# Antibody Fv substitutions against a Segatella copri helix-turn-helix protein

The target was the helix-turn-helix type 11 domain-containing protein of Segatella copri.

Target sequence, possibly a single domain: MAINQLNKYVWLVETIHRAKKRGGITLKEIQSRWLDSDLSEGTELSRRTFINNIHSIEELFEINIECGSGYRYNIEYGDCFEEGSTRSWCSR

Starting Fv, numbered sequentially along each chain: VH: EVQLQQSGPVLVKPGASVKISCKASGYNFTRGFIHWVRQSNGKSLEWIGRIRPYNGKTSYKHNFKDKASLTVDKSSSTAYMELHSLTSEDSAVYYCARTFPGYWGQGTTLTVSS VL: QAVVTQESALTTSPGETVTLTCRSSTGAITDDDNVNWVQEKPDHLFTGLIAGTIIRLPGVPARFSGSLIGDKAALTITGAQTEDEAIYFCALFQDGKLVFGGGTKLTVL

Predicted complex (target, then binder):
Amino acid sequence: MAINQLNKYVWLVETIHRAKKRGGITLKEIQSRWLDSDLSEGTELSRRTFINNIHSIEELFEINIECGSGYRYNIEYGDCFEEGSTRSWCSR
Amino acid sequence: EVQLQQSGPVLVKPGASVKISCKASGYNFTRGFIHWVRQSNGKSLEWIGRIRPYNGKTSYKHNFKDKASLTVDKSSSTAYMELHSLTSEDSAVYYCARTFPGYWGQGTTLTVSS
Amino acid sequence: QAVVTQESALTTSPGETVTLTCRSSTGAITDDDNVNWVQEKPDHLFTGLIAGTIIRLPGVPARFSGSLIGDKAALTITGAQTEDEAIYFCALFQDGKLVFGGGTKLTVL
Repeated sequence: MAINQLNKYVWLVETIHRAKKRGGITLKEIQSRWLDSDLSEGTELSRRTFINNIHSIEELFEINIECGSGYRYNIEYGDCFEEGSTRSWCSR
Repeated sequence: EVQLQQSGPVLVKPGASVKISCKASGYNFTRGFIHWVRQSNGKSLEWIGRIRPYNGKTSYKHNFKDKASLTVDKSSSTAYMELHSLTSEDSAVYYCARTFPGYWGQGTTLTVSS
Repeated sequence: QAVVTQESALTTSPGETVTLTCRSSTGAITDDDNVNWVQEKPDHLFTGLIAGTIIRLPGVPARFSGSLIGDKAALTITGAQTEDEAIYFCALFQDGKLVFGGGTKLTVL
């Protein structure tokens, strides 16, 4: 239970980060990819749950996630984020 | 070692404004948030609001929207809370905290003598 | 507006396991919520214990754990120590805002 919640957070961060090259990712796109993932086990990701998770992620992982043009979410920050590893976050 | 060093205790009269500082060190100040919390008589904690130092965006508890103003100075890695129109009800210890609930400042005692 | 409720006081003994709870007036606390736990010791010494309901912060002793139990968030101290005598606050983090509980005074005799 606790580990699944952390795995969901990592999945969300990686999903948003990977969309950086395309100008970010919308909530609709995140929801679709979530349902396709094994981690979801077929359970939908509601808007309320997503917003709560994003706020928690920003506090726990010390990153800035912004919703910009076209309602696209990005990790908006001067530090880099390395794909696939939470341990490499926020290097200068 | 993350440290949050707050300004010293303040004694003021009703109607005054005060500005409390919170100087951060030991981490990248532009990451995450600075939260402000107060502890009044009876030992309850009240969340006042938070500020994102990266861009200065704030969020306040509704009853503090007109009482508190949160700002940052990125060049000095310092967060500020200004409290307005003080009354004796505002007497409390005020804390800044980074990456809630992680790292807390030592607190700033505010006394508003009526 | 949510009201977050905690036991006002609990008493335990060294070596015992004690569980503190945190309840929201607006409904069950679920794994979609973020509950934080903070310890207050004398002279206003605040130490973060648990973030994200379950995540023990660096430097926090392993005897502290966070979980969900039924509708509530819980802080469990497995093998309480005399130095764990303190006031424990939970805070519910929703939509970028925090709501504190009233705090639980833990006495370790």

All structures and binding outcomes here are predictions, with no measurements behind them.

Step 1. Heavy Thr30Ile with heavy Gly32Tyr made the starting design less likely to bind, by the model. Both original CDR-H1 residues had grazed target Asn64, and the glycine also lay near target Glu62. The variant could not be placed reliably. A tyrosine ring may have been too large for the glycine's space, although its effect was not isolated. The starting sequence remained the working design.

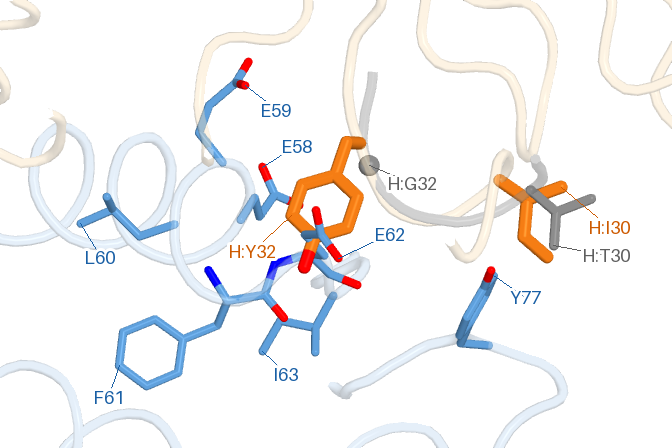
Heavy Thr30Ile and Gly32Tyr laid onto the earlier pose near target Glu58 to Ile63, with old side chains gray, new ones orange and target residues blue. Here and below, any dashes link polar atoms that lie close in one sampled model; the discussion ignores those that don't recur across predictions.

Step 2. With heavy Asn55Ser and light Phe93Val, predicted binding became less likely. The CDR-H2 asparagine had hydrogen-bonded to target Glu66, while the CDR-L3 phenylalanine had rested against target His55, Ser56 and Glu59. The shorter replacements perhaps fell short of these partners, but no dependable complex emerged to show it. Neither was kept.

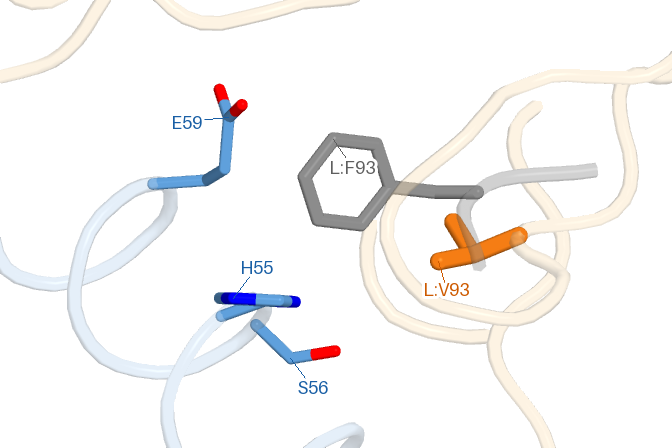
Light Phe93Val beside target His55, Ser56 and Glu59.

Step 3. Heavy Arg31Phe and light Asp95Arg lowered the modelled likelihood of binding. Heavy Arg31 had lain against target Glu62 and hydrogen-bonded to its backbone, whereas light Asp95 had only skimmed target Ile51, Asn52 and His55. The variant's position was uncertain. A phenyl ring cannot donate that hydrogen bond, which may have contributed, and the pair was dropped.

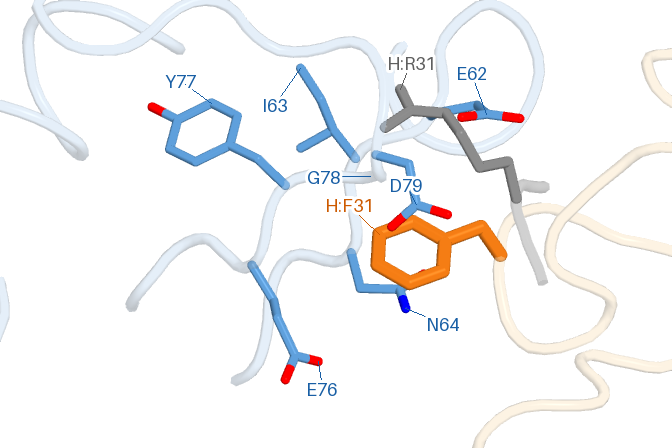
Heavy Arg31Phe near target Glu62 to Asn64 and Glu76 to Asp79.

Step 4. Heavy Lys57Thr and light Ile55Phe left the Fv about as likely to bind, by the model. The threonine gave up a salt bridge to target Glu66, while the phenylalanine extended CDR-L2 packing from target Leu60 to Leu6 as well. Elsewhere, heavy Thr30 engaged target Asp79, and light Asp95 paired with target Arg48. Gains and losses may have cancelled, and the working design stayed unchanged.

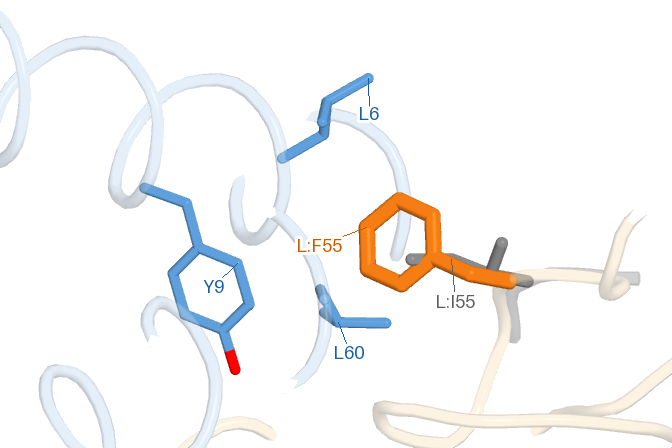
Light Ile55Phe with target Leu6, Tyr9 and Leu60.

Step 5. Light Gly52Pro and light Asp95Asn made the Fv more likely to bind, by the model. Where the CDR-L2 glycine had only brushed target Gln5 and Leu60, proline settled against target Tyr9 and Leu60, although light Ile55 lost its own contact with that leucine. Light Asn95 formed a hydrogen bond through its backbone to target Asn52. Added nonpolar contact, the new bond or one less negative charge could have helped. Both substitutions entered the working design.

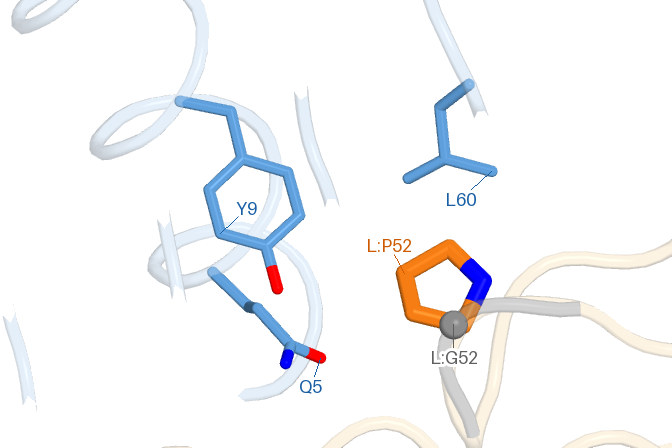
Light Gly52Pro with target Gln5, Tyr9 and Leu60.

Step 6. Heavy Gly32Tyr, now paired with light Gln94Asn, made binding far less likely in the model. The glycine had lightly touched target Glu62, as the glutamine had target Asn52, and no trustworthy arrangement was found for the variant. Such faint contacts explained little, but a second setback involving this tyrosine suggested limited room at heavy position 32. Both were discarded.

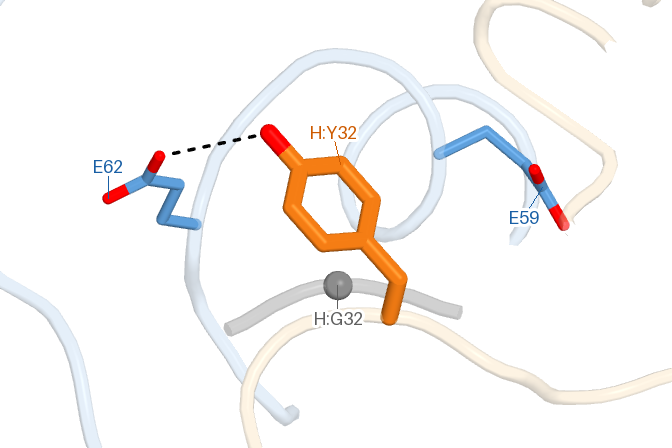
Heavy Gly32Tyr near target Glu59 and Glu62.

Step 7. Carrying heavy Phe33Ala and heavy Pro101Arg, the Fv was far more likely to bind, by the model. The CDR-H3 proline had made no lasting contact. Arginine lay along target Glu62, formed a salt bridge with it and hydrogen-bonded to the backbone of target Leu60. The alanine surrendered the ring's packing against target Glu58 and Glu59. Heavy His35 and Arg52 also lost some packing, while light Asn34 gained a hydrogen bond to target Tyr9. A long cation reaching an acidic patch was a plausible cause, though the substitutions were not separated. Both were carried forward.

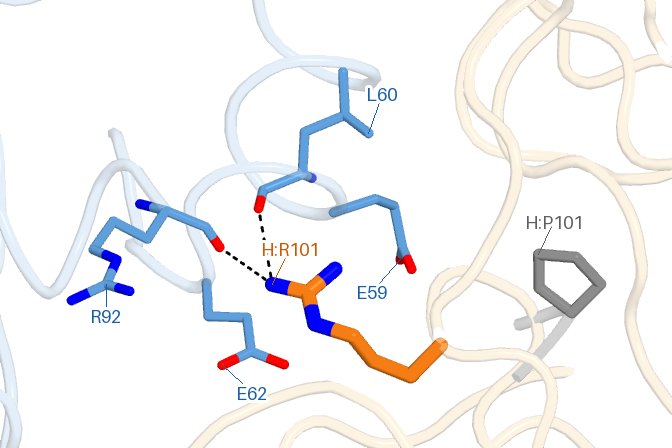
Heavy Pro101Arg near target Glu59, Leu60 and Glu62, with the old binder laid onto the new pose.

Step 8. Light Phe93Tyr and light Gly96Ile sharply reduced the predicted likelihood of binding. Tyrosine retained contact with target His55 and Glu59 but lost target Ser56. Isoleucine pressed against target His55, which glycine had scarcely reached, and the backbone of light Asp32 lost its hydrogen bond to target Asn52. Extra bulk in CDR-L3 may have disturbed the fit against the helix. The pair was not retained.

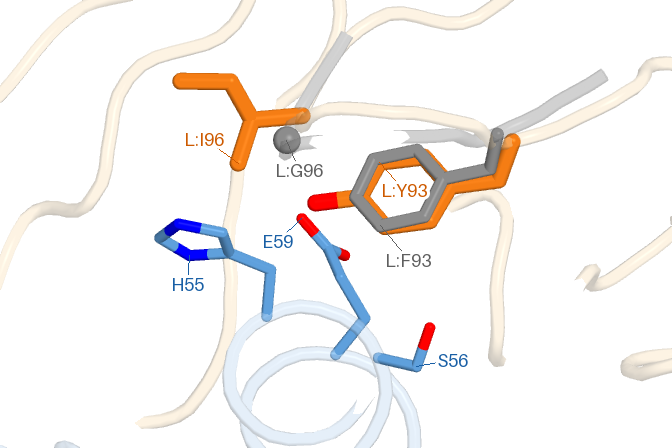
Light Phe93Tyr and Gly96Ile beside target His55, Ser56 and Glu59.

Step 9. After heavy Arg98Tyr and light Gly96Gln, the model rated binding far less likely. Tyrosine replaced the salt bridge to target Glu62 with packing and a hydrogen bond. Glutamine leaned on target His55, and the bond from light Asp32 to target Asn52 again disappeared. Lost charge pairing, crowding at light position 96 or both apparently outweighed a salt bridge gained between heavy Arg50 and target Glu59. The working design stood.

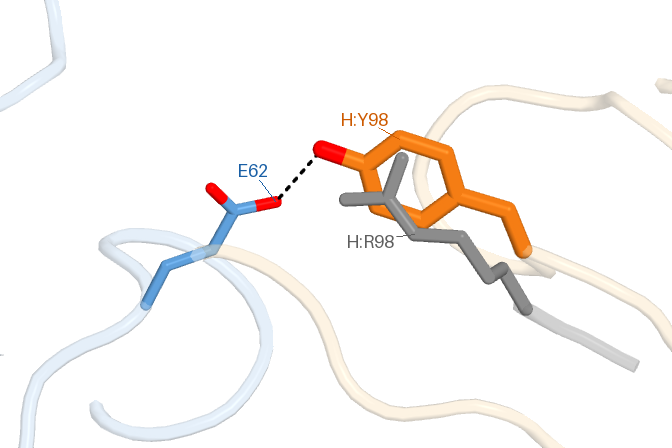
Heavy Arg98Tyr beside target Glu62.

Step 10. Heavy Arg52Leu and light Phe93Leu gave a variant far less likely to bind, by the model. The arginine had packed and formed a salt bridge with target Glu58, and the phenylalanine had covered target His55, Ser56 and Glu59. New contacts could not be assigned with confidence. Leucine offers neither a charge nor a flat ring, so either loss could have mattered. Neither substitution was adopted.

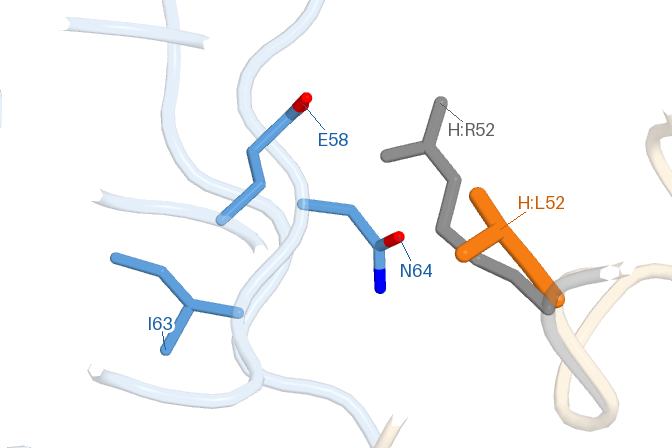
Heavy Arg52Leu laid onto the earlier pose near target Glu58, Ile63 and Asn64.

Step 11. Heavy Arg52Lys and heavy Asn55Asp left the predicted likelihood of binding essentially unchanged. Lysine preserved the salt bridge to target Glu58 and hydrogen-bonded to target Asn64, suggesting that another cation could serve here. The asparagine had by then only skirted target Asn64, Glu66 and Glu76. Aspartate put a like charge near target Glu66, with no evident net cost for the pair. They were not carried forward.

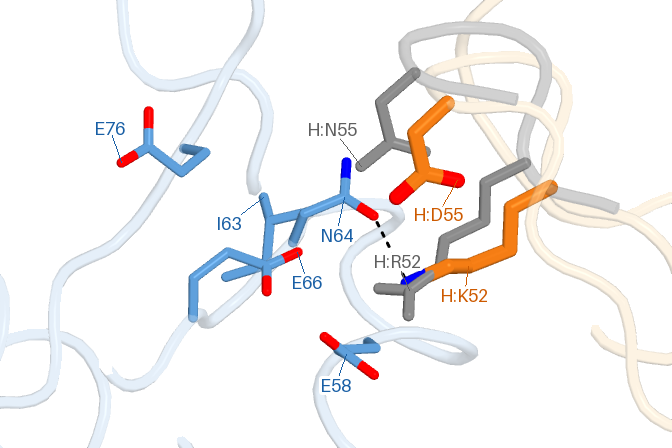
Heavy Arg52Lys and Asn55Asp with target Glu58, Asn64, Glu66 and Glu76.

Step 12. Light Asn34Val and the reversion light Pro52Gly made binding more likely, by the model. Valine lost the asparagine's hydrogen bonds to target Tyr9 and Ser56, and glycine lost the proline's packing against target Leu60, leaving only glancing contacts. These local changes did not explain the gain. The Fv may have settled differently, since heavy Arg31 now met target Gly78 and light framework Leu68 met target Met1. Both substitutions joined the working design.

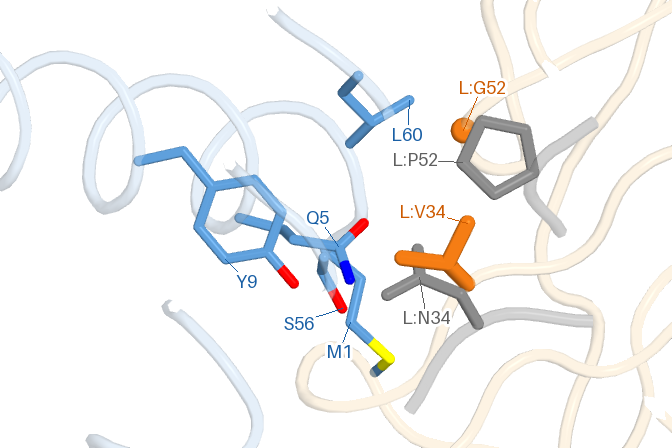
Light Asn34Val and Pro52Gly with target Gln5, Tyr9, Ser56 and Leu60.

Step 13. With heavy Tyr54Phe and heavy Arg98Gln, the Fv was predicted to be less likely to bind. Phenylalanine kept the ring's contacts with target Asn64 and Glu76 and added target Gly78, which heavy Arg31 ceased to cover. Glutamine lost the salt bridge to target Glu62, and heavy Arg101 lost its bond to the target Leu60 backbone. The missing charge seemed the likelier cause, and both were set aside.

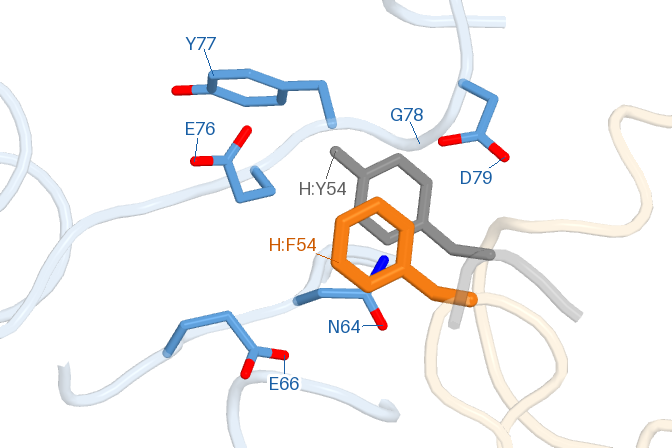
Heavy Tyr54Phe near target Asn64, Glu76 and Gly78.

Step 14. Heavy Arg98Met and heavy Phe100Trp made modelled binding far less likely. Methionine formed no stable contact in place of the salt bridge to target Glu62. Tryptophan kept the packing against target Glu59 and Leu60 and added a hydrogen bond to that glutamate, while light Ile55 regained the leucine. However, heavy Arg31, Arg52 and Arg101 all lost contacts. Another uncharged residue at heavy position 98 pointed to a need for the cation, though the larger ring may also have displaced its neighbours. Neither was kept.

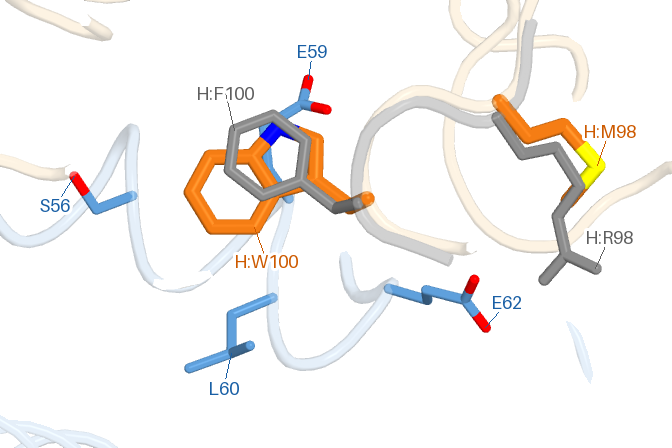
Heavy Phe100Trp and Arg98Met with target Ser56, Glu59, Leu60 and Glu62.

Step 15. Heavy Arg101Leu with light Leu57Phe left the Fv far less likely to bind, by the model. Leucine lost all the arginine's interactions with target Leu60 and Glu62, while light position 57 made no persistent contact before or after. New contacts from heavy Thr99, light Asp32 and light Val34 did not compensate. The arginine's loss was therefore the probable cause, and the working design retained both of its residues.

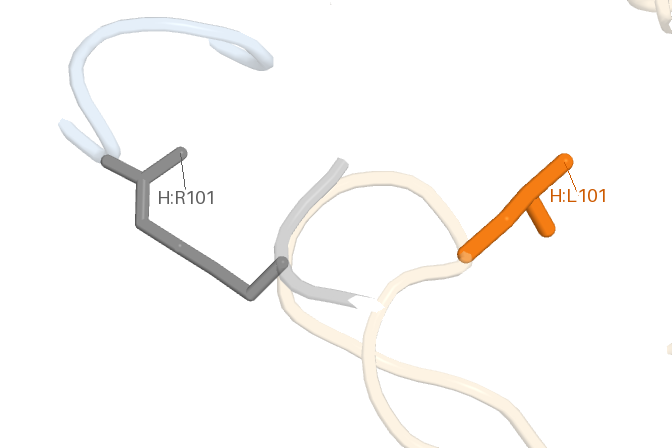
Heavy Arg101Leu, with the old binder laid onto the new pose and no target residue near enough to draw.

Step 16. Following heavy Thr30Ile and light Ile55Met, predicted binding was about as likely as before. Heavy position 30 traded a hydrogen bond to the target Asp79 backbone for packing against target Tyr77, and light position 55 let go of target Leu6. Heavy Arg31 exchanged its bonds to the target backbone and its contact with target Gly78 for a salt bridge to target Glu62. This tolerance further implicated heavy Gly32Tyr in step 1. The pair was not taken up.

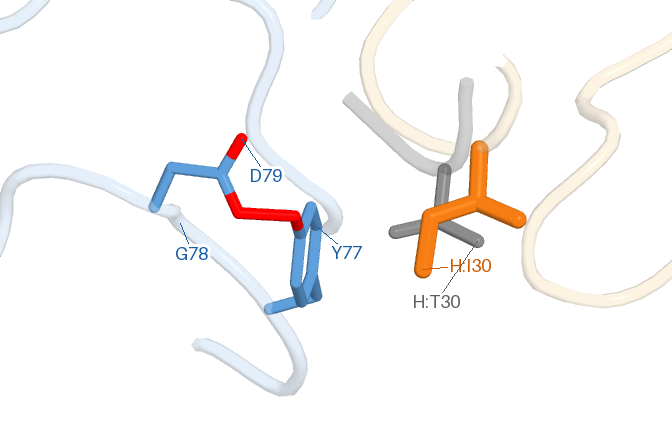
Heavy Thr30Ile near target Tyr77, Gly78 and Asp79.

Step 17. Heavy Tyr54Gln and heavy Arg101Phe made the Fv far less likely to bind in the model. The tyrosine had rested on target Asn64 and Glu76, and the arginine had held target Leu60 and Glu62. No reliable complex was obtained. The result fitted a need for charge at heavy position 101, although losing the tyrosine ring may have added to it. Both were rejected.

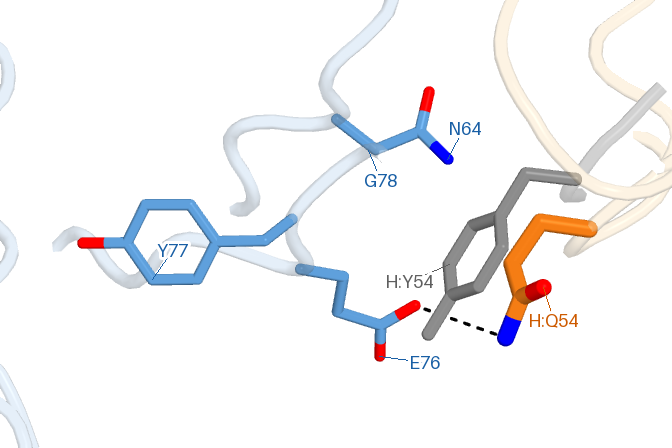
Heavy Tyr54Gln near target Asn64, Glu76, Tyr77 and Gly78.

The best design overall was the working design from step 12, which the model rated far more likely to bind than the start. It carried heavy Phe33Ala, heavy Pro101Arg, light Asn34Val and light Asp95Asn, and its interface was predicted with confidence.

Final Fv: VH: EVQLQQSGPVLVKPGASVKISCKASGYNFTRGAIHWVRQSNGKSLEWIGRIRPYNGKTSYKHNFKDKASLTVDKSSSTAYMELHSLTSEDSAVYYCARTFRGYWGQGTTLTVSS VL: QAVVTQESALTTSPGETVTLTCRSSTGAITDDDVVNWVQEKPDHLFTGLIAGTIIRLPGVPARFSGSLIGDKAALTITGAQTEDEAIYFCALFQNGKLVFGGGTKLTVL

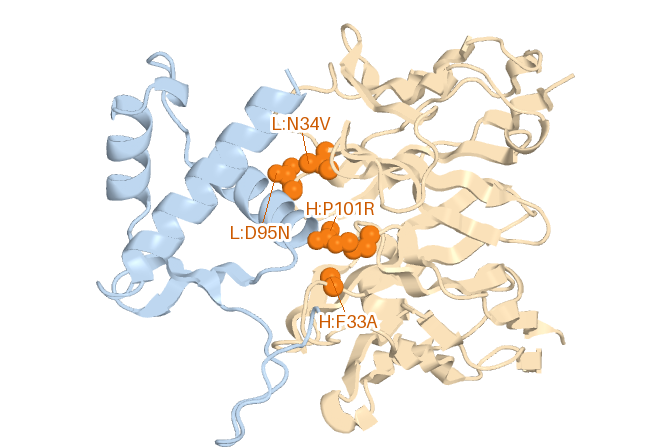
The whole final complex, with the target pale blue, the binder pale orange and side chains that differ from the start as orange spheres.

The predictions favored long, positive heavy-chain side chains facing the target's acidic Glu58, Glu59 and Glu62. Heavy Arg98 and Arg101 both paired with target Glu62, and every variant replacing either arginine fared worse, though always alongside another substitution. Heavy Arg31 bonded to the nearby target backbone, heavy His35 bonded to target Glu59, and heavy position 52 appeared to accept arginine or lysine.

Around these charges, the favored design placed aromatic rings at heavy Tyr54 against target Asn64 and Glu76, at heavy Phe100 against target Glu59 and Leu60, and at light Phe93 against target His55, Ser56 and Glu59. The backbones of light Asp32 and Asn95 held target Asn52. Alanine at heavy position 33 and valine at light position 34 accompanied gains, while heavy positions 30 and 57 and light position 55 seemed tolerant.

The predictions disfavored variants that neutralized the central arginines, replaced light Phe93, or put bulk at heavy Gly32 or light Gly96. Extra local contact from a larger side chain was a poor guide when established salt bridges or hydrogen bonds were lost with it.